# Side-chain replacements in a nanobody against a carrier domain-containing protein

The nanobody covered a mostly helical surface of its target, a carrier domain-containing protein from Gammaproteobacteria. Hydrophobic side chains made up much of this surface, alongside acidic residues and neighbouring loops.

Target sequence: MTISSTTKEFILSCLEKVGVDNRKLAAIAQGADIYGPEGLLDSIHLVGFIAEMGEWMEARTEVSGSFFDILDGDLFENFKNINQIESLLSRRFSDVSFSS

Starting nanobody: EVQLVESGGGLVQAGGSLRLSCAASGFTVSDALMGWYRQAPGKQRVVVASIFKKGVTLYPDSVKGRFTISRDNAKNTVYLQMNSLKPEDTAVYYCAKLDVSIGIPYHWGQGTQVTVSS

This is the structural model for those sequences.
């Protein structure tokens, strides 16, 4: 099993820090869409969420700069839900532990 | 006091170009997450470009390759270069300073109208 509760906890922590309320966090944890036509975040909160993750990653020197390459793709597809984001992080940063 | 003043909007034919400027005061643009958002009548404001503190940029697919955000730290100004404009780019464009801690733009400019005629 490659799914990590720590990676999902990291994602949820970043969402919380940018102001996503607990009702939305609970829905997202259960797989609700984050970004897209049915997504719980508008583009404003999405940008903040990406920035929060990026600041965490850049504090770890081994991933500086390359984190934001994840933004080259389709934002709707890559950020659709928590599982898509976890999959993206696992594929791009397999050597990174996403612990708080 | 934080202030953001947009300029450079106007009427342009499809395929044309415009450069928007956002003059900032009260903070240093390189210390902030800055962005350009647009709002068409009856629609939500949506991001069209962001520039992160370290200079990395973000664009949605709808404008990627056509729009470029940049900043001039000496002038404390953020720019949006818009090329290959399409009628669907017609909107009021807003410069924004985002506060990452709350995930929303803390400050908005007044907006500048961009109208792209076919």
């Amino acid at each position: 099993m490659t799914i990590s509760s720590t990676t999902k906890e990291f994602i949820l922590s970043c969402l919380e820090k940018v102001g996503v309320d607990n009702r939305k966090l609970a829905a997202i944890a259960q797989g609700a869409d984050i970004y897209g036509p049915e997504g719980l975040l508008d583009s404003i909160h999405l940008v903040g969420f990406i920035a929060e993750m990026g600041e965490w990653m850049e504090a770890r020197t081994e991933v500086s700069g390359s984190f934001f390459d994840i933004l080259d793709g389709d934002l709707f597809e890559n950020f659709k839900n928590i599982n898509q984001i976890e999959s993206l992080l696992s594929r791009r940063f397999s050597d990174v532990s996403f612990s708080s | 006091e934080v202030q953001l003043v947009e300029s450079g909007g106007g009427l342009v034919q499809a395929g044309g170009s415009l450069r928007l400027s956002c003059a900032a005061s009260g903070f240093t643009v390189s210390d902030a997450l800055m962005g350009w958002y647009r709002q068409a009548p009856g629609k939500q404001r949506v991001v069209v470009a962001s520039i992160f503190k370290k200079g990395v940029t973000l664009y949605p697919d709808s404008v990627k390759g056509r729009f470029t955000i940049s900043r001039d730290n000496a002038k404390n100004t953020v720019y949006l270069q818009m090329n290959s404009l399409k009628p669907e780019d017609t909107a009021v464009y807003y410069c924004a300073k985002l506060d990452v801690s709350i995930g929303i733009p803390y400050h908005w400019g007044q907006g500048t109208q961009v109208t792209v005629s076919s």

All structures and binding outcomes were computed, and none was tested by experiment. Residues are numbered sequentially along each chain, without an antibody numbering scheme.

In the starting model, the binder's Phe52 in CDR2 lay against target Ile50, Ala51, Phe68 and Leu71, while its Lys53 and Lys54 formed salt bridges with target Glu55 and Glu58. The framework covered target Ser43 and Ile44, and CDR3 reached target His45, Val47 and Ala51.

## 1. Ser50Met + Val100Lys + Gly103Gln

This mutant was expected to be a much weaker binder than the starting design. Binder Val100 had rested on target Ala51, while Ser50 and Gly103 had grazed target Val47 and Val18, respectively. No reliable complex emerged, so crowding by the longer side chains remained only a possible explanation.

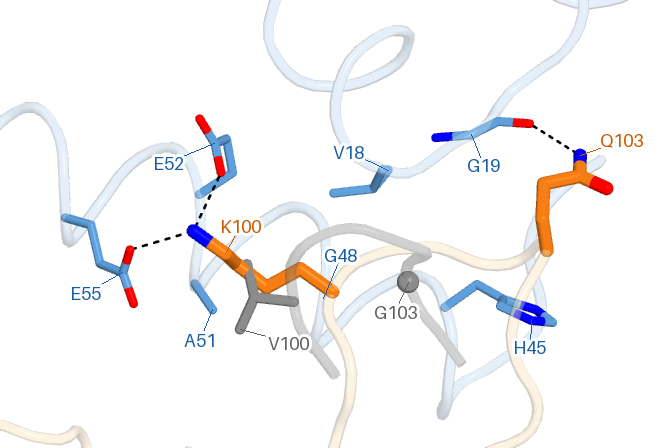
Val100Lys and Gly103Gln near target Val18, Ala51 and Glu52, with old side chains in gray, new ones in orange and target residues in blue. Dashes in these pictures mark polar contacts in a single prediction; the text follows the consensus of the predictions, so the two can differ.

## 2. Phe52Val + Lys54Asn + Val100Glu

A much weaker binder was also predicted here, and the mutant could not be placed with confidence. Valine probably filled less of the hydrophobic patch under binder Phe52, asparagine lacked the charge to pair with target Glu58, and glutamate brought an acid toward an already acidic helix.

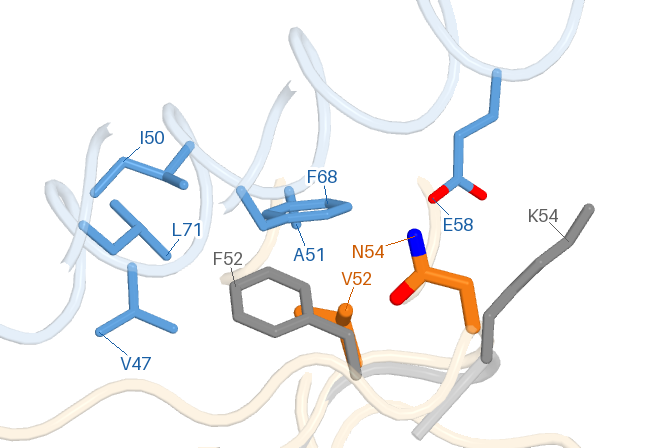
Phe52Val and Lys54Asn, laid onto the earlier pose, with target Ile50, Glu58, Phe68 and Leu71.

## 3. Val56Ile + Ile104Val

Predicted binding was essentially unchanged, and the starting design was kept. Binder Ile56 met target Phe68 as valine had. The shorter Val104 lost target His45, while binder Pro60 gained target Phe76, perhaps offsetting the loss.

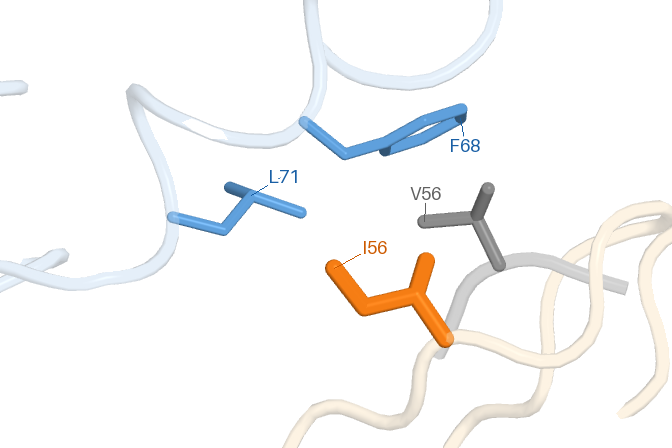
Val56Ile beside target Phe68 and Leu71.

## 4. Ile102Gly + Ile104Leu

This pair was expected to give a stronger binder, which became the best design so far. Where binder Ile104 had met only target His45, leucine also reached target Val18 and Gly48, and binder Leu98 gained target Ile44. Leucine branches farther from the backbone, which may have suited the space over a helical glycine. Position 102 made no lasting contact before or after, although its glycine could have helped the loop settle.

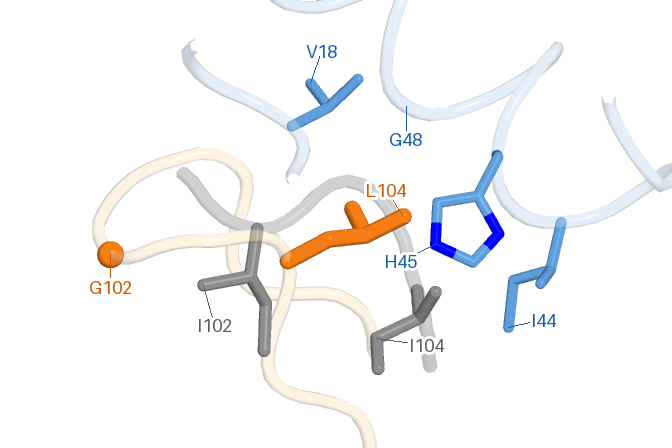
Ile104Leu and Ile102Gly, with the old binder laid onto the new pose, near target Val18, His45 and Gly48.

## 5. Gly102Tyr + Leu104Ile

Relative to mutant 4, a weaker binder was expected. Binder Ile104 kept target Val18 but lost His45 and Gly48, and Tyr102 only brushed target Lys17. Binder Tyr106 gained a hydrogen bond to the backbone of target Ile44, but Leu98 lost that residue and Val100 left target Ala51. The result was consistent with a preference for leucine at 104.

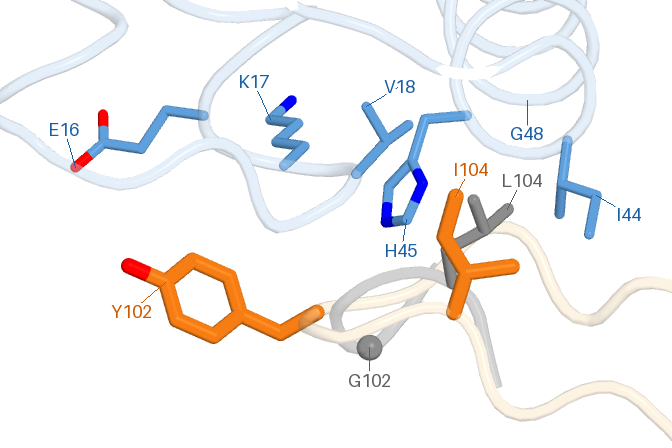
Leu104Ile and Gly102Tyr with target Lys17, Val18, His45 and Gly48.

## 6. Phe52Ser + Leu104Val

These replacements gave a much weaker predicted binder with no dependable placement. Binder Phe52 had covered target Ile50, Ala51 and Phe68, and Leu104 had covered target Val18, His45 and Gly48. Shrinking both probably removed too much hydrophobic contact.

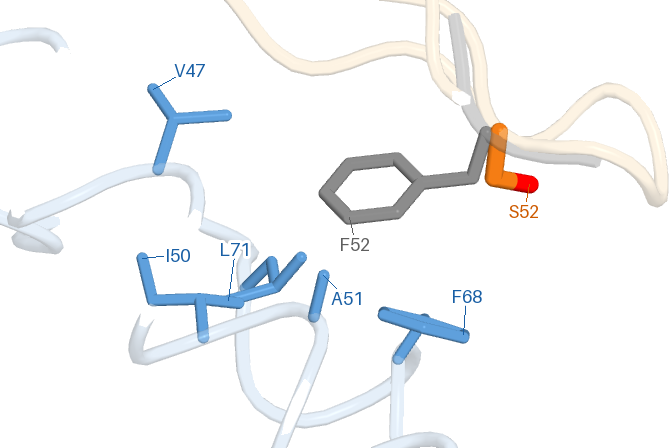
Phe52Ser, laid onto the earlier pose, facing target Ile50, Ala51 and Phe68.

## 7. Ser50Tyr + Val100Pro

The mutant was expected to be a far weaker binder, and its position on the target was uncertain. Binder Val100 had lain against target Ala51 and Glu52, and proline may have distorted that loop. Tyrosine may also have fitted poorly where serine had skimmed target Val47.

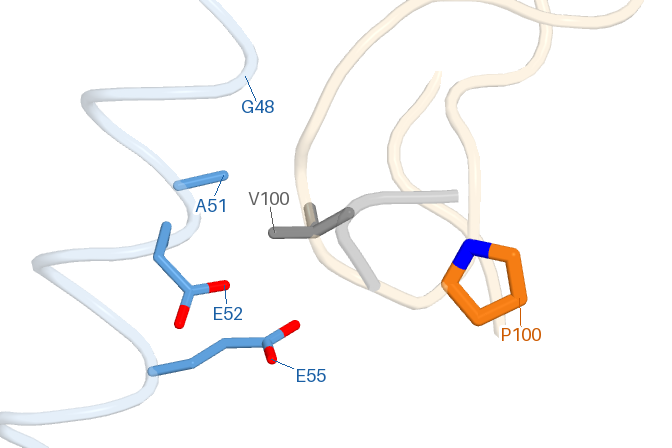
Val100Pro, laid onto the earlier pose, near target Gly48, Ala51 and Glu52.

## 8. Phe52Ile + Tyr106Leu

The prediction was again for a much weaker binder. Binder Ile52 retained target Phe68 but lost Ile50 and Ala51, suggesting that it could not span the patch as a ring did. Binder Leu106 no longer held target Ile44, and Val100 shifted from target Ala51 and Glu52 to Gly48.

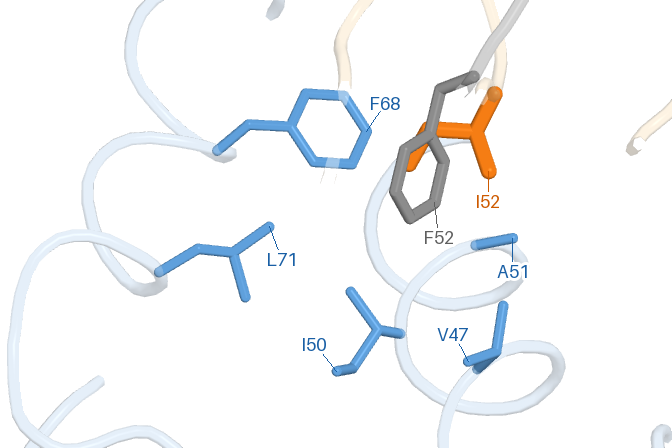
Phe52Ile with target Ile50, Ala51 and Phe68.

## 9. Leu58Phe + Tyr106Met

This combination was expected to be a weaker binder. Binder position 58 exchanged target Leu71 and Leu75 for Phe76, possibly because the rigid ring could not nestle between the leucines. Binder Met106 preserved contact with target Ile44, which Leu104 gained and Leu98 lost, while Val100 left target Ala51.

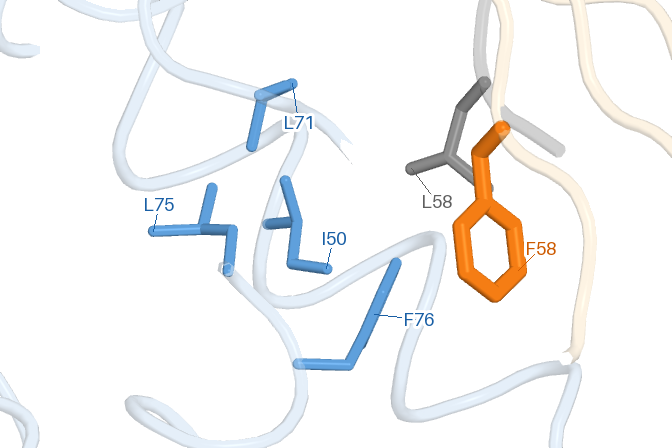
Leu58Phe among target Leu71, Leu75 and Phe76.

## 10. Phe52Met + Tyr106Met

The double methionine mutant was modelled as a weaker binder. Binder Met52 kept target Ala51 and Phe68 but missed Ile50, so a flexible chain seemed only a partial substitute for the ring. Binder Met106 stayed on target Ile44, while Lys54 and Val100 lost their packing against target Glu58 and Ala51, respectively.

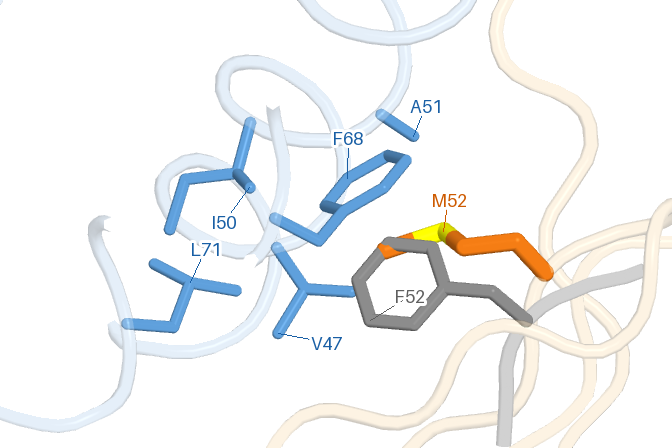
Phe52Met beside target Ile50, Ala51 and Phe68.

## 11. Phe52Tyr + Leu104Phe

A weaker binder was expected from this pair. Binder Tyr52 preserved the ring's contacts and added a hydrogen bond to the backbone of target Val47. However, binder Phe104 lost target His45, and Leu98 and Val100 lost target Ile44 and Ala51. The bulkier residue at 104 may have displaced CDR3, although a cost of burying the tyrosine hydroxyl could not be excluded.

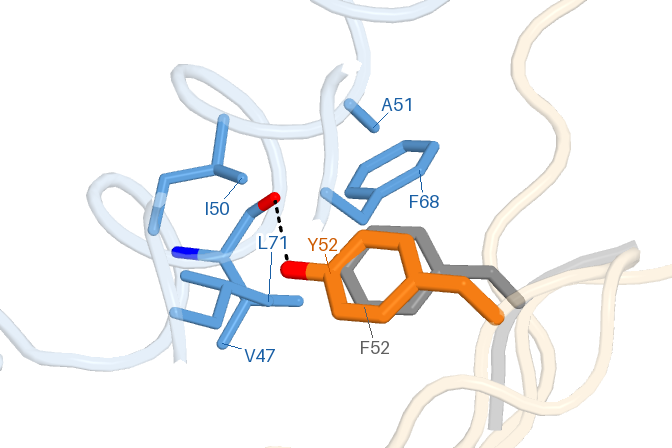
Phe52Tyr with target Val47, Ile50, Ala51 and Phe68.

## 12. Val56Gly + Ser101Gly + Tyr106Leu

This mutant was expected to be a stronger binder and succeeded mutant 4 as the best design so far. Local contacts explained little: binder Gly56 nearly lost target Phe68, Gly101 grazed target Lys17 and Glu52, and Leu106 stayed on target Ile44, which Leu98 lost.

The main gains lay in the framework, where binder Asp61 formed hydrogen bonds to the backbone of target Leu75 and Phe76, and Lys64 to that of target Gly73. Smaller side chains may have let the nanobody reseat. Tyr106Leu had also appeared in mutant 8, so it did not decide the outcome alone.

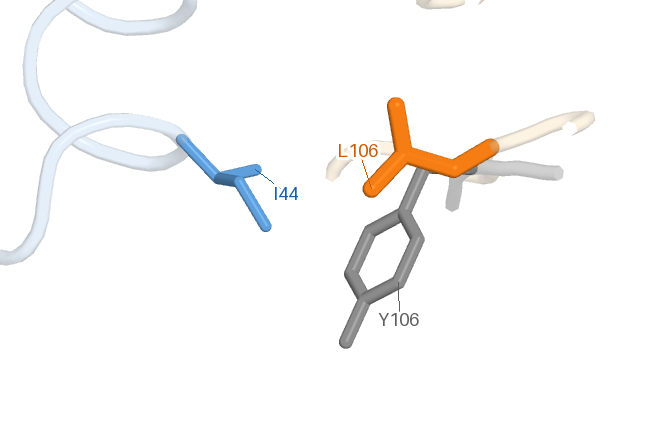
Tyr106Leu beside target Ile44.

## 13. Ser50Tyr + Tyr59Trp

Compared with mutant 12, this was expected to be a much weaker binder. Binder Tyr50 pressed against target Val47, while Leu33 moved from that residue to target Ala51. Binder Trp59, like the tyrosine before it, hardly reached the target. Binder Leu58 lost target Leu71, and Asp61 its hydrogen bond to target Leu75, suggesting that the added bulk disturbed the surrounding fit.

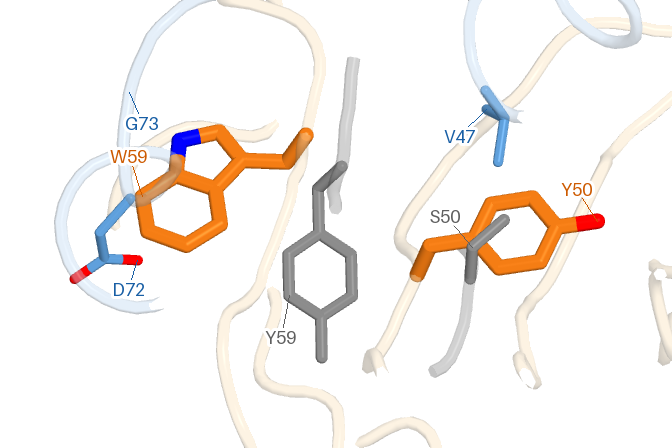
Tyr59Trp and Ser50Tyr with target Val47, Asp72 and Gly73.

## 14. Ser50Phe + Phe52Asn

These replacements yielded a weaker predicted binder. Binder Phe50 reached target Val47 and Phe68. Binder Asn52 kept target Phe68 and hydrogen-bonded to target Ser66, but gave up Ile50, Ala51 and Leu71. A ring at 50 apparently could not stand in for one at 52.

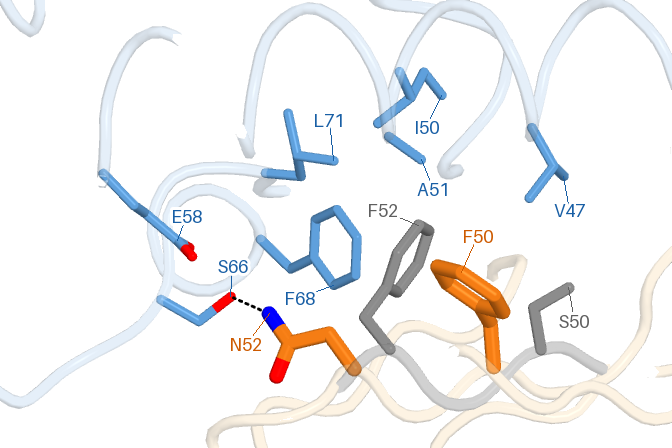
Phe52Asn and Ser50Phe near target Val47, Ser66 and Phe68.

## 15. Leu33Ile + Phe52Leu + Lys54Arg

The triple mutant was expected to be a weaker binder. Binder Arg54 kept the salt bridge to target Glu58 and added a hydrogen bond to its backbone, and position 33 moved from target Val47 to Ala51. Binder Leu52 lost target Ile50 and Leu71, and Asp61 lost its hydrogen bonds to the target loop, which together probably outweighed the gain.

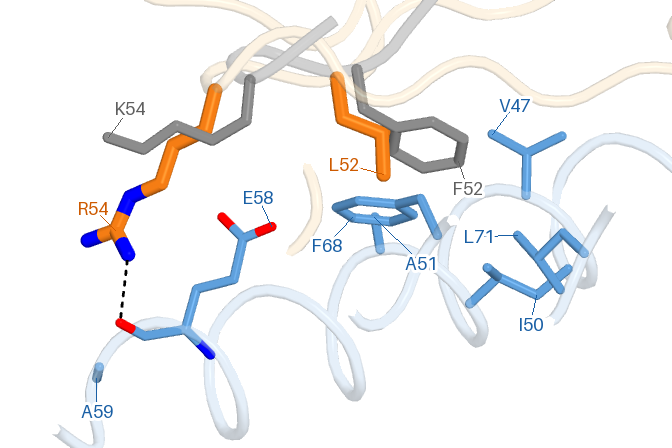
Phe52Leu and Lys54Arg with target Ile50, Glu58, Phe68 and Leu71.

## 16. Lys54Arg + Gly103Tyr

A stronger binder was predicted, and both replacements were kept. Binder Arg54 maintained the packing and salt bridge with target Glu58. Binder Tyr103 lay against target Gly19, where glycine had only skimmed target Lys17 and Val18. Binder Phe52 also gained target Val47, while Val100 lost target Glu52. The new ring plausibly extended the interface, though neither replacement was tested alone.

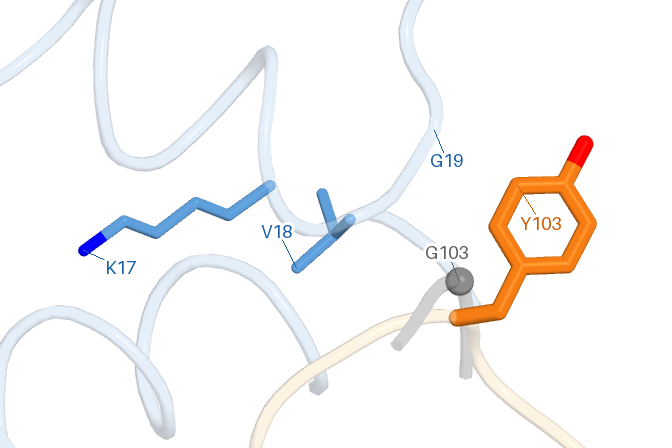
Gly103Tyr beside target Lys17, Val18 and Gly19.

## The final design and the target's preferences

Mutant 16 was the best overall, carrying Lys54Arg + Val56Gly + Ser101Gly + Ile102Gly + Gly103Tyr + Ile104Leu + Tyr106Leu. It was expected to be a much stronger binder than the starting design, with moderate confidence in the modelled interface.

Final nanobody: EVQLVESGGGLVQAGGSLRLSCAASGFTVSDALMGWYRQAPGKQRVVVASIFKRGGTLYPDSVKGRFTISRDNAKNTVYLQMNSLKPEDTAVYYCAKLDVGGYLPLHWGQGTQVTVSS

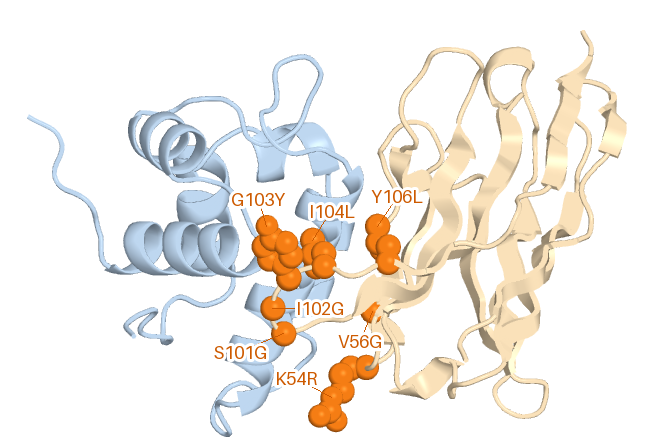
The final complex, with the target in pale blue, the binder in pale orange and side chains that differ from the start as orange spheres.

The predictions favored close hydrophobic packing with polar contacts around it. On the binder, this meant phenylalanine at 52 over target Ile50, Ala51 and Phe68, leucine at 58 against target Leu71 and Leu75, and leucine at 104 across target Val18, His45 and Gly48. Binder Tyr37, Leu106 and Trp108 surrounded target Ile44, while Leu33 and Leu98 covered target Val47. Beyond this core, the favored design had a positive residue at 54 for target Glu58, tyrosine at 103 over target Gly19, hydrogen bonds from Asp61 and Lys64 to the target backbone, and glycines at 56, 101 and 102.

The predictions disfavored every mutant that replaced binder Phe52, put a bulky residue at 50, placed a charge or proline at 100, or exchanged Leu104. Because these replacements always came with others, they marked likely things to avoid rather than isolated effects.